Substitutions in a minibinder against Emticicia RidA

The target is the enamine deaminase RidA from Emticicia, with this sequence: MITVQVSGSLQPAGHYAHAVVSNGLVFTSGILPIKIKTSEKLPVESGIEEQAAVVFDNLKQILAEAGSDATKVVKTTVYITDGNHWGVVNQLYATFFGNHKPARSIIPVKELHFGYQIELEAVAEL

The starting design is an 88-residue minibinder: SDEAKAKSRQAIRAFYHTVVDNLTKMTQEDIEEGLRNNPKLSADIQQALIDGVKAAGASARADGDDPIDILVKLADAFRDVRRQFGLQ

Predicted complex (target, then binder):
């Protein structure tokens, strides 16, 4: 089992790794709109489009550090706090994955940490 | 005024939403022209946003021209302009 931290990033503020690699699979932590390299928290008023873009950019960096990429993602779980955001989240999701279609759940929740509007976790192959 | 600032803030965010919706159909020049012709934005805000678009586009091309990277860099640029003009 290997813990993954994006090169050049600050240590996570909480008790978690960016991802864990085990048995040929990459398991990411929940990814918030906090820039993975700098730990810069987006203001929550930045809007769903900006938040989602940062979440997917973080996923790209975590997967690359683990030795994987978006084409190898097998499962995603996307947490949103507003059902009206489904469309824009789906659009950015499709932009990120291109022709690849992971197994996906989009789950409405009441609240996410820091008041963010989106969080994502993924499972990928190496 | 607070009302004028709120309108400018919303206009910048609405424009970013338009870019997200049309990313595969818009060139950098299309984005710049859309800002230049946006009647809800003052000329100084328009120019600051256009300068940010140019810098974000150059940076994204240097980093491999990935669409998500472009959106993050544009979001950063637009947020910096909101901060510069007290529109956060």

Every structure and every effect on binding described here is predicted by computation, and none is measured.

What happens with D69A, which trims an aspartate in the binder's helix 4 to alanine?

Result: The variant outperforms the starting design in silico. Binder D69 holds a negative charge near the target's equally negative D57, whereas alanine is neutral and only grazes that residue. Since alanine adds so little contact, the gain probably comes from relieving repulsion. D69A is carried forward.

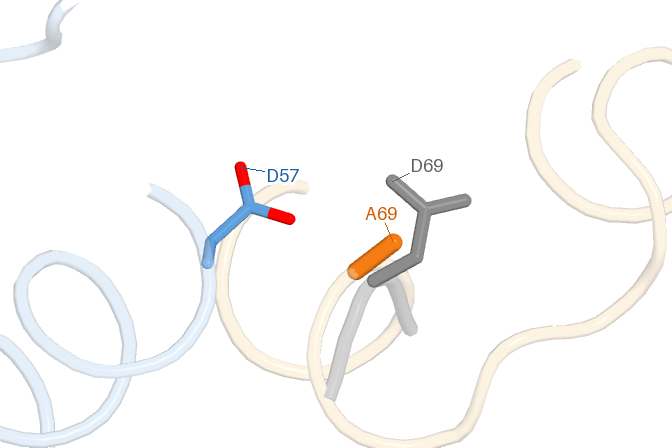
D69A beside target D57, with the old side chain in gray, the new one in orange and the target residue in blue. Here and below, any dashes link polar atoms that lie close in one sampled model; the text counts only contacts that most of the models share.

How does the design fare with A75H, also in helix 4?

Result: This substitution is predicted to be severely damaging. Binder A75 rests against target E50, and with histidine there the model cannot place the binder reliably, leaving no new contacts to interpret. One possibility is that the ring needs more room than the site offers. A75 stays.

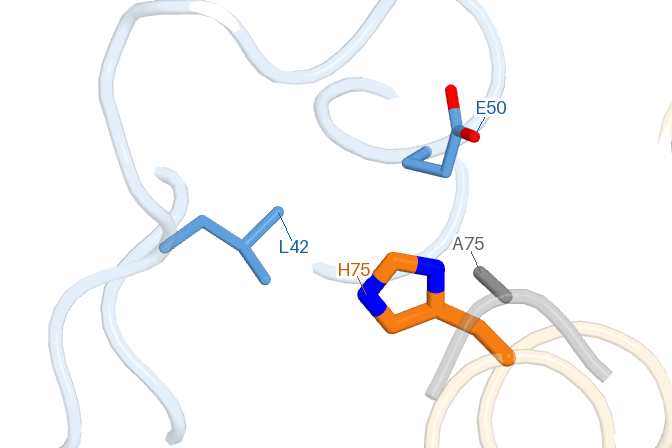
A75H, shown with target L42 and E50.

What does a hydroxyl group at binder position 69 do, through A69S?

Result: Predicted binding is about the same as for the best design so far. Where alanine only brushes target D57, serine forms hydrogen bonds with target D57 and K60. Nearby, binder P67 loses its packing against target T95. The new bonds bring no net benefit, perhaps because these polar groups bond to water just as readily. Alanine is kept.

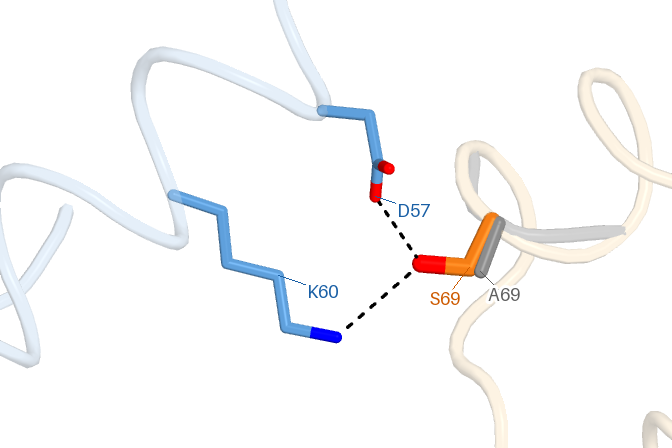
A69S, shown with target D57 and K60.

What follows from R82N, which replaces an arginine in helix 4 with a shorter, neutral asparagine?

Result: The substitution is predicted to be tolerated, with no clear gain or loss. Binder R82 forms a salt bridge with target E50, while asparagine makes no lasting contact with the target. That bridge therefore seems to contribute little on its own. The design retains R82.

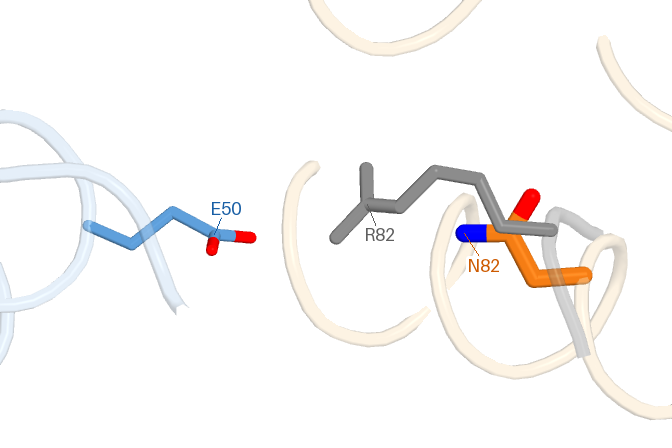
R82N, shown with target E50.

How does V72L, a slightly larger hydrophobic side chain in helix 4, compare?

Result: The variant is far less likely to bind, by the model. Binder V72 sits against target A53, V54 and D57, and leucine meets the same residues, so the contacts do not explain the drop. Valine may fit a snug space that cannot easily take a longer, differently branched side chain. V72 stays.

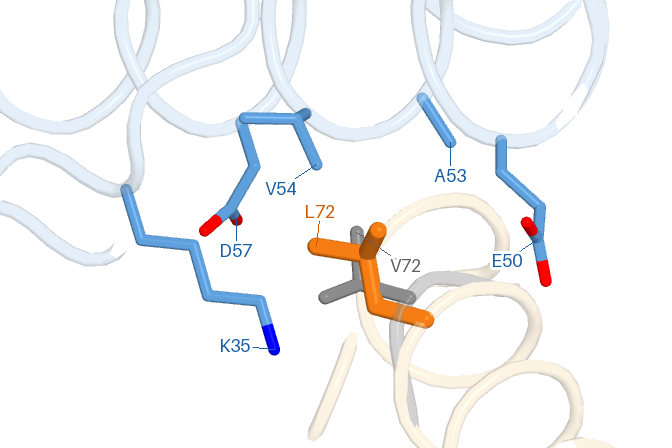
V72L among target K35, E50, A53, V54 and D57.

What is the effect of D21M, which exchanges an aspartate in the binder's helix 1 for methionine?

Result: It is predicted to boost binding greatly. Binder D21 engages the target through a hydrogen bond from its backbone to Q91. Methionine instead lies against target V88 and Q91, and the backbone bonds from binder positions 20 and 21 to Q91 disappear. A flexible, nonpolar side chain probably suits the hydrophobic V88 much better than a carboxylate does, enough to outweigh the lost bonds. D21M joins D69A in the best design so far.

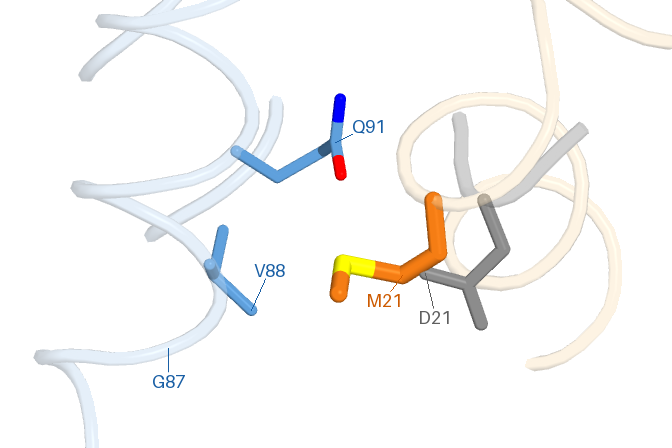
D21M, shown with target G87, V88 and Q91.

What does A69K do by placing a positive charge at this helix 4 position?

Result: The variant performs about as well in silico as the best design so far. Lysine lies along target D57 and forms a salt bridge with it, where alanine hardly makes contact. With both serine and lysine roughly matching alanine, what seems to matter here is the absence of the aspartate's negative charge. A69 is retained.

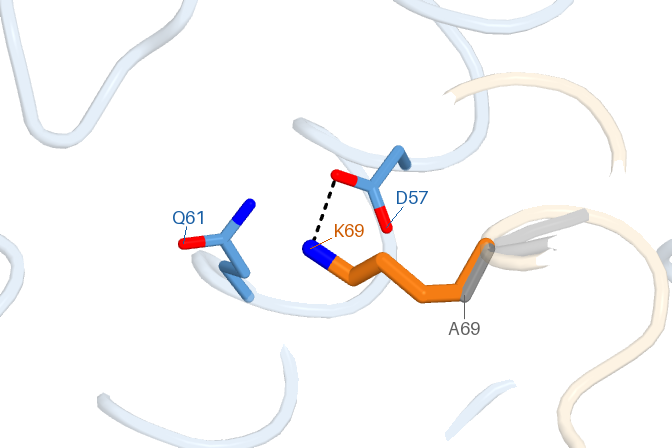
A69K, shown with target D57 and Q61.

How does the design respond to A75D, which adds an acidic side chain to helix 4?

Result: The substitution is predicted to diminish binding. Aspartate still touches target E50, as alanine does, but now sets one negative charge against another. Binder R79 and R82 lose their salt bridges to E50, and binder D76 ends up near the like charge of target E40. Repulsion and added bulk may together unsettle this charged patch. The substitution is not kept.

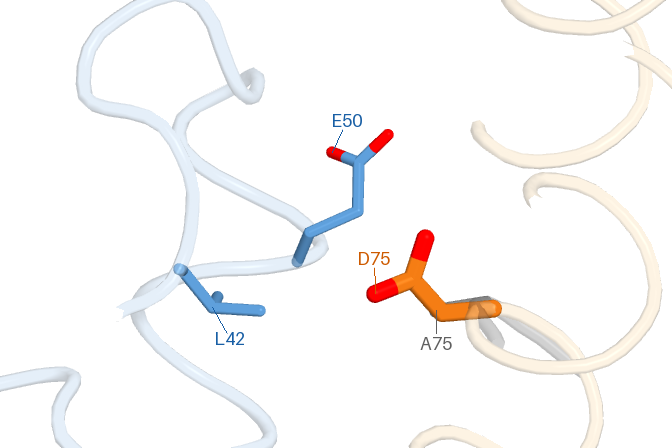
A75D, shown with target L42 and E50.

What about R82K, which swaps one basic residue for another in helix 4?

Result: By the model, the variant is about as likely to bind as before. Lysine keeps the positive charge, but the arginine's salt bridge to target E50 gives way to a glancing contact. As with asparagine, this suggests that the bridge is dispensable. R82 remains.

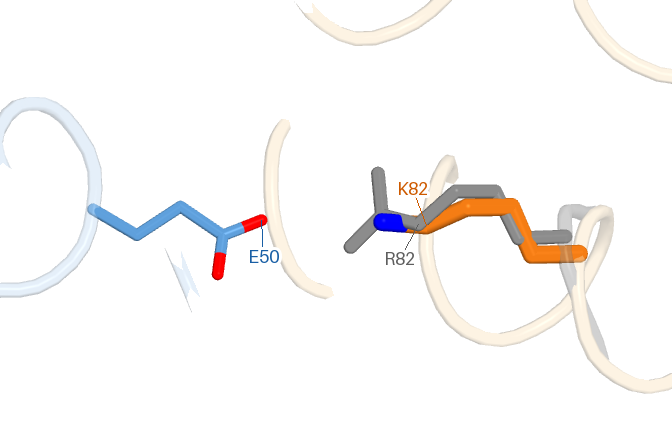
R82K, shown with target E50.

What happens when V72H puts a polar ring in place of the helix 4 valine?

Result: The variant underperforms in silico by a wide margin. Histidine keeps contact with target V54, reaches target K35 and forms a hydrogen bond with target D57, but gives up valine's close fit against A53 and D57. Binder D66 also no longer sits near the like charge of D57, yet neither this nor the new bond compensates. Taken with leucine, the result suggests that the site needs a compact side chain. Valine is kept.

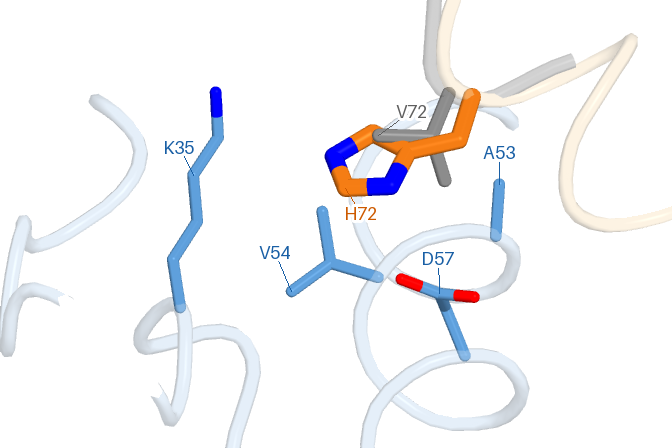
V72H among target K35, A53, V54 and D57.

What comes of A75G, which removes the side chain at this helix 4 position?

Result: The substitution is predicted to be advantageous. Alanine's methyl group presses on target E50, whereas glycine scarcely meets it, and binder R79 gains a salt bridge with target E40. Glycine usually costs a helix some stability, but here the extra room may let the neighboring charged groups pair more favorably. A shortage of space would also fit the results for histidine and aspartate. A75G is carried forward with D21M and D69A.

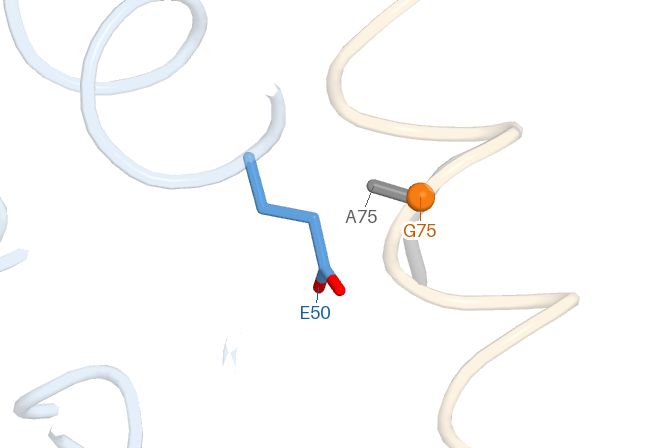
A75G, shown with target E50.

How does Y16R, an arginine in place of a tyrosine in helix 1, fare?

Result: It underperforms the best design so far in silico. Binder Y16 lies across target E49 and E50. Arginine keeps those contacts, adds salt bridges to both and forms a hydrogen bond with the backbone of target S46, while binder L71 comes to rest on target L92. However, binder R13 loses its hydrogen bond to the backbone of target E45, binder I68 leaves target A53, and binder R79 loses its bridge to target E40. The local gains may come at the expense of the wider fit. Y16 stays.

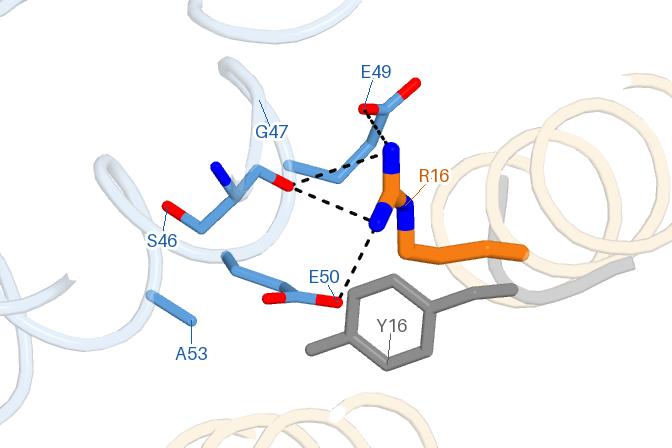
Y16R among target S46, G47, E49, E50 and A53.

What does M21R do, keeping a long side chain in helix 1 but making it charged?

Result: The model makes this variant less likely to bind. Methionine's packing against target V88 and Q91 is lost, and the backbone hydrogen bonds from binder positions 20 and 21 to Q91 return, as seen with aspartate. Charged residues of either sign thus trail methionine, which suggests that nonpolar contact is what counts here. M21 is retained.

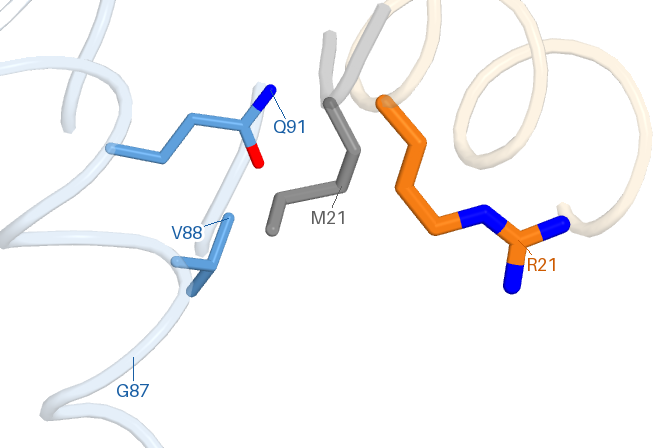
M21R, shown with target G87, V88 and Q91.

What is the outcome of N22G, one residue further along helix 1?

Result: Predicted binding is essentially unchanged. Neither asparagine nor glycine keeps up any contact with the target, which is probably why the exchange matters so little. The design keeps N22.

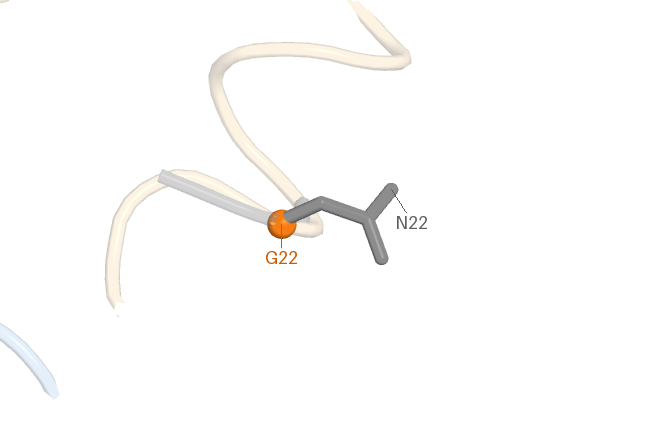
N22G, with no target residue near enough to be drawn.

How does H17Q, which replaces a histidine ring in helix 1 with an amide, compare?

Result: The substitution is predicted to be damaging. Binder H17 both leans on target E49 and forms a hydrogen bond with it. Glutamine still touches E49 and also reaches target V88, but the hydrogen bond is gone. Although glutamine can donate such bonds, the more rigid ring may hold its donor in a better position. H17 stays.

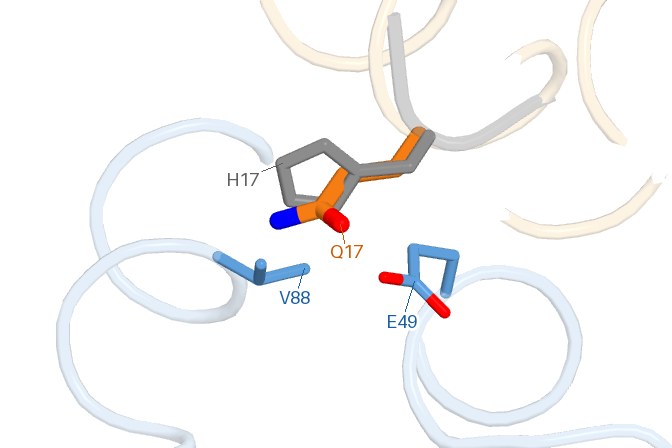
H17Q, shown with target E49 and V88.

What happens with P67N, at the beginning of helix 4?

Result: The variant is roughly level in silico with the best design so far. Proline and asparagine each make only faint contact with target T95, and binder I68 loses its contact with target A53 at no evident cost. Position 67 appears peripheral to the interface, and proline remains.

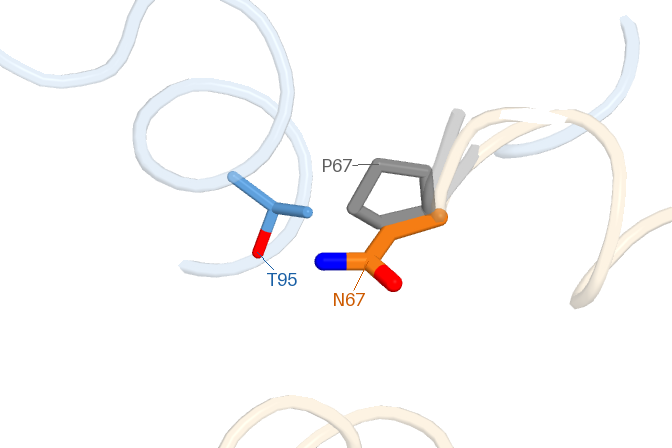
P67N, shown with target T95.

What is the effect of D76L, which turns an acidic residue in helix 4 into a hydrophobic one?

Result: It is predicted to diminish binding sharply. Binder D76 forms a salt bridge with target K35. Leucine cannot make that pair and settles against target E50 instead, while binder R82 loses its bridge to E50. Since the R82 bridge seems dispensable, the likelier causes are the lost pairing with K35 and a nonpolar group crowding E50, though this variant cannot separate them. D76 is kept.

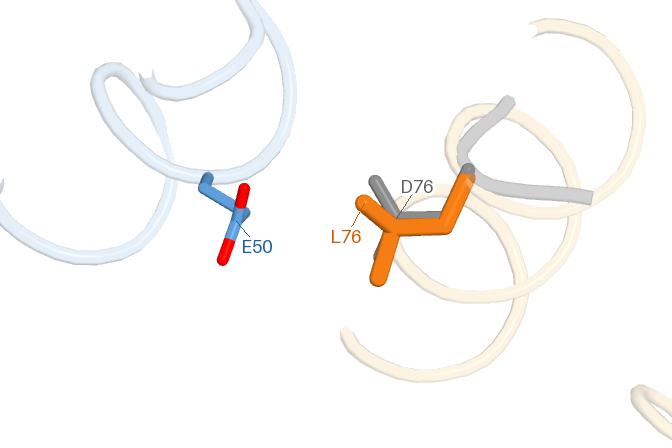
D76L with target E50, the old binder laid onto the new pose.

The best design overall combines D21M, D69A and A75G. It far outperforms the starting design in silico, and its interface is modelled with confidence. Its sequence is: SDEAKAKSRQAIRAFYHTVVMNLTKMTQEDIEEGLRNNPKLSADIQQALIDGVKAAGASARADGDDPIAILVKLGDAFRDVRRQFGLQ

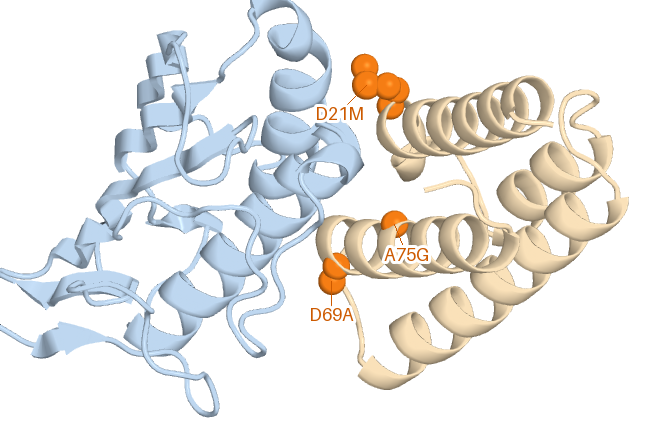
The whole final complex, with the target in pale blue, the binder in pale orange and the side chains that differ from the start as orange spheres.

What does this target want from a binder?

On binder helix 1, the predictions favor a nonpolar side chain such as methionine at position 21, against target V88 and Q91, over a charged one. They favor histidine at 17 for its hydrogen bond to target E49, and tyrosine over arginine at 16, even though target E49 and E50 are acidic.

On binder helix 4, they favor a compact valine at 72 against target A53, V54 and D57, as little side chain as possible at 75 beside target E50, and an aspartate at 76 to pair with target K35. Position 69 accepts alanine, serine or lysine, and positions 22, 67 and 82 tolerate the substitutions tried. Binder R13, V20, D66, I68 and R79 also contact the target in the model, but no variant tests them directly.

The predictions argue against extra bulk at binder positions 72 and 75, and against a negative charge at 69 or 75, where it faces an acidic target residue. They also give little reason to add hydrogen bonds or salt bridges for their own sake: on this surface, they appear to favor a close fit, well-placed nonpolar contact and relief from repulsion.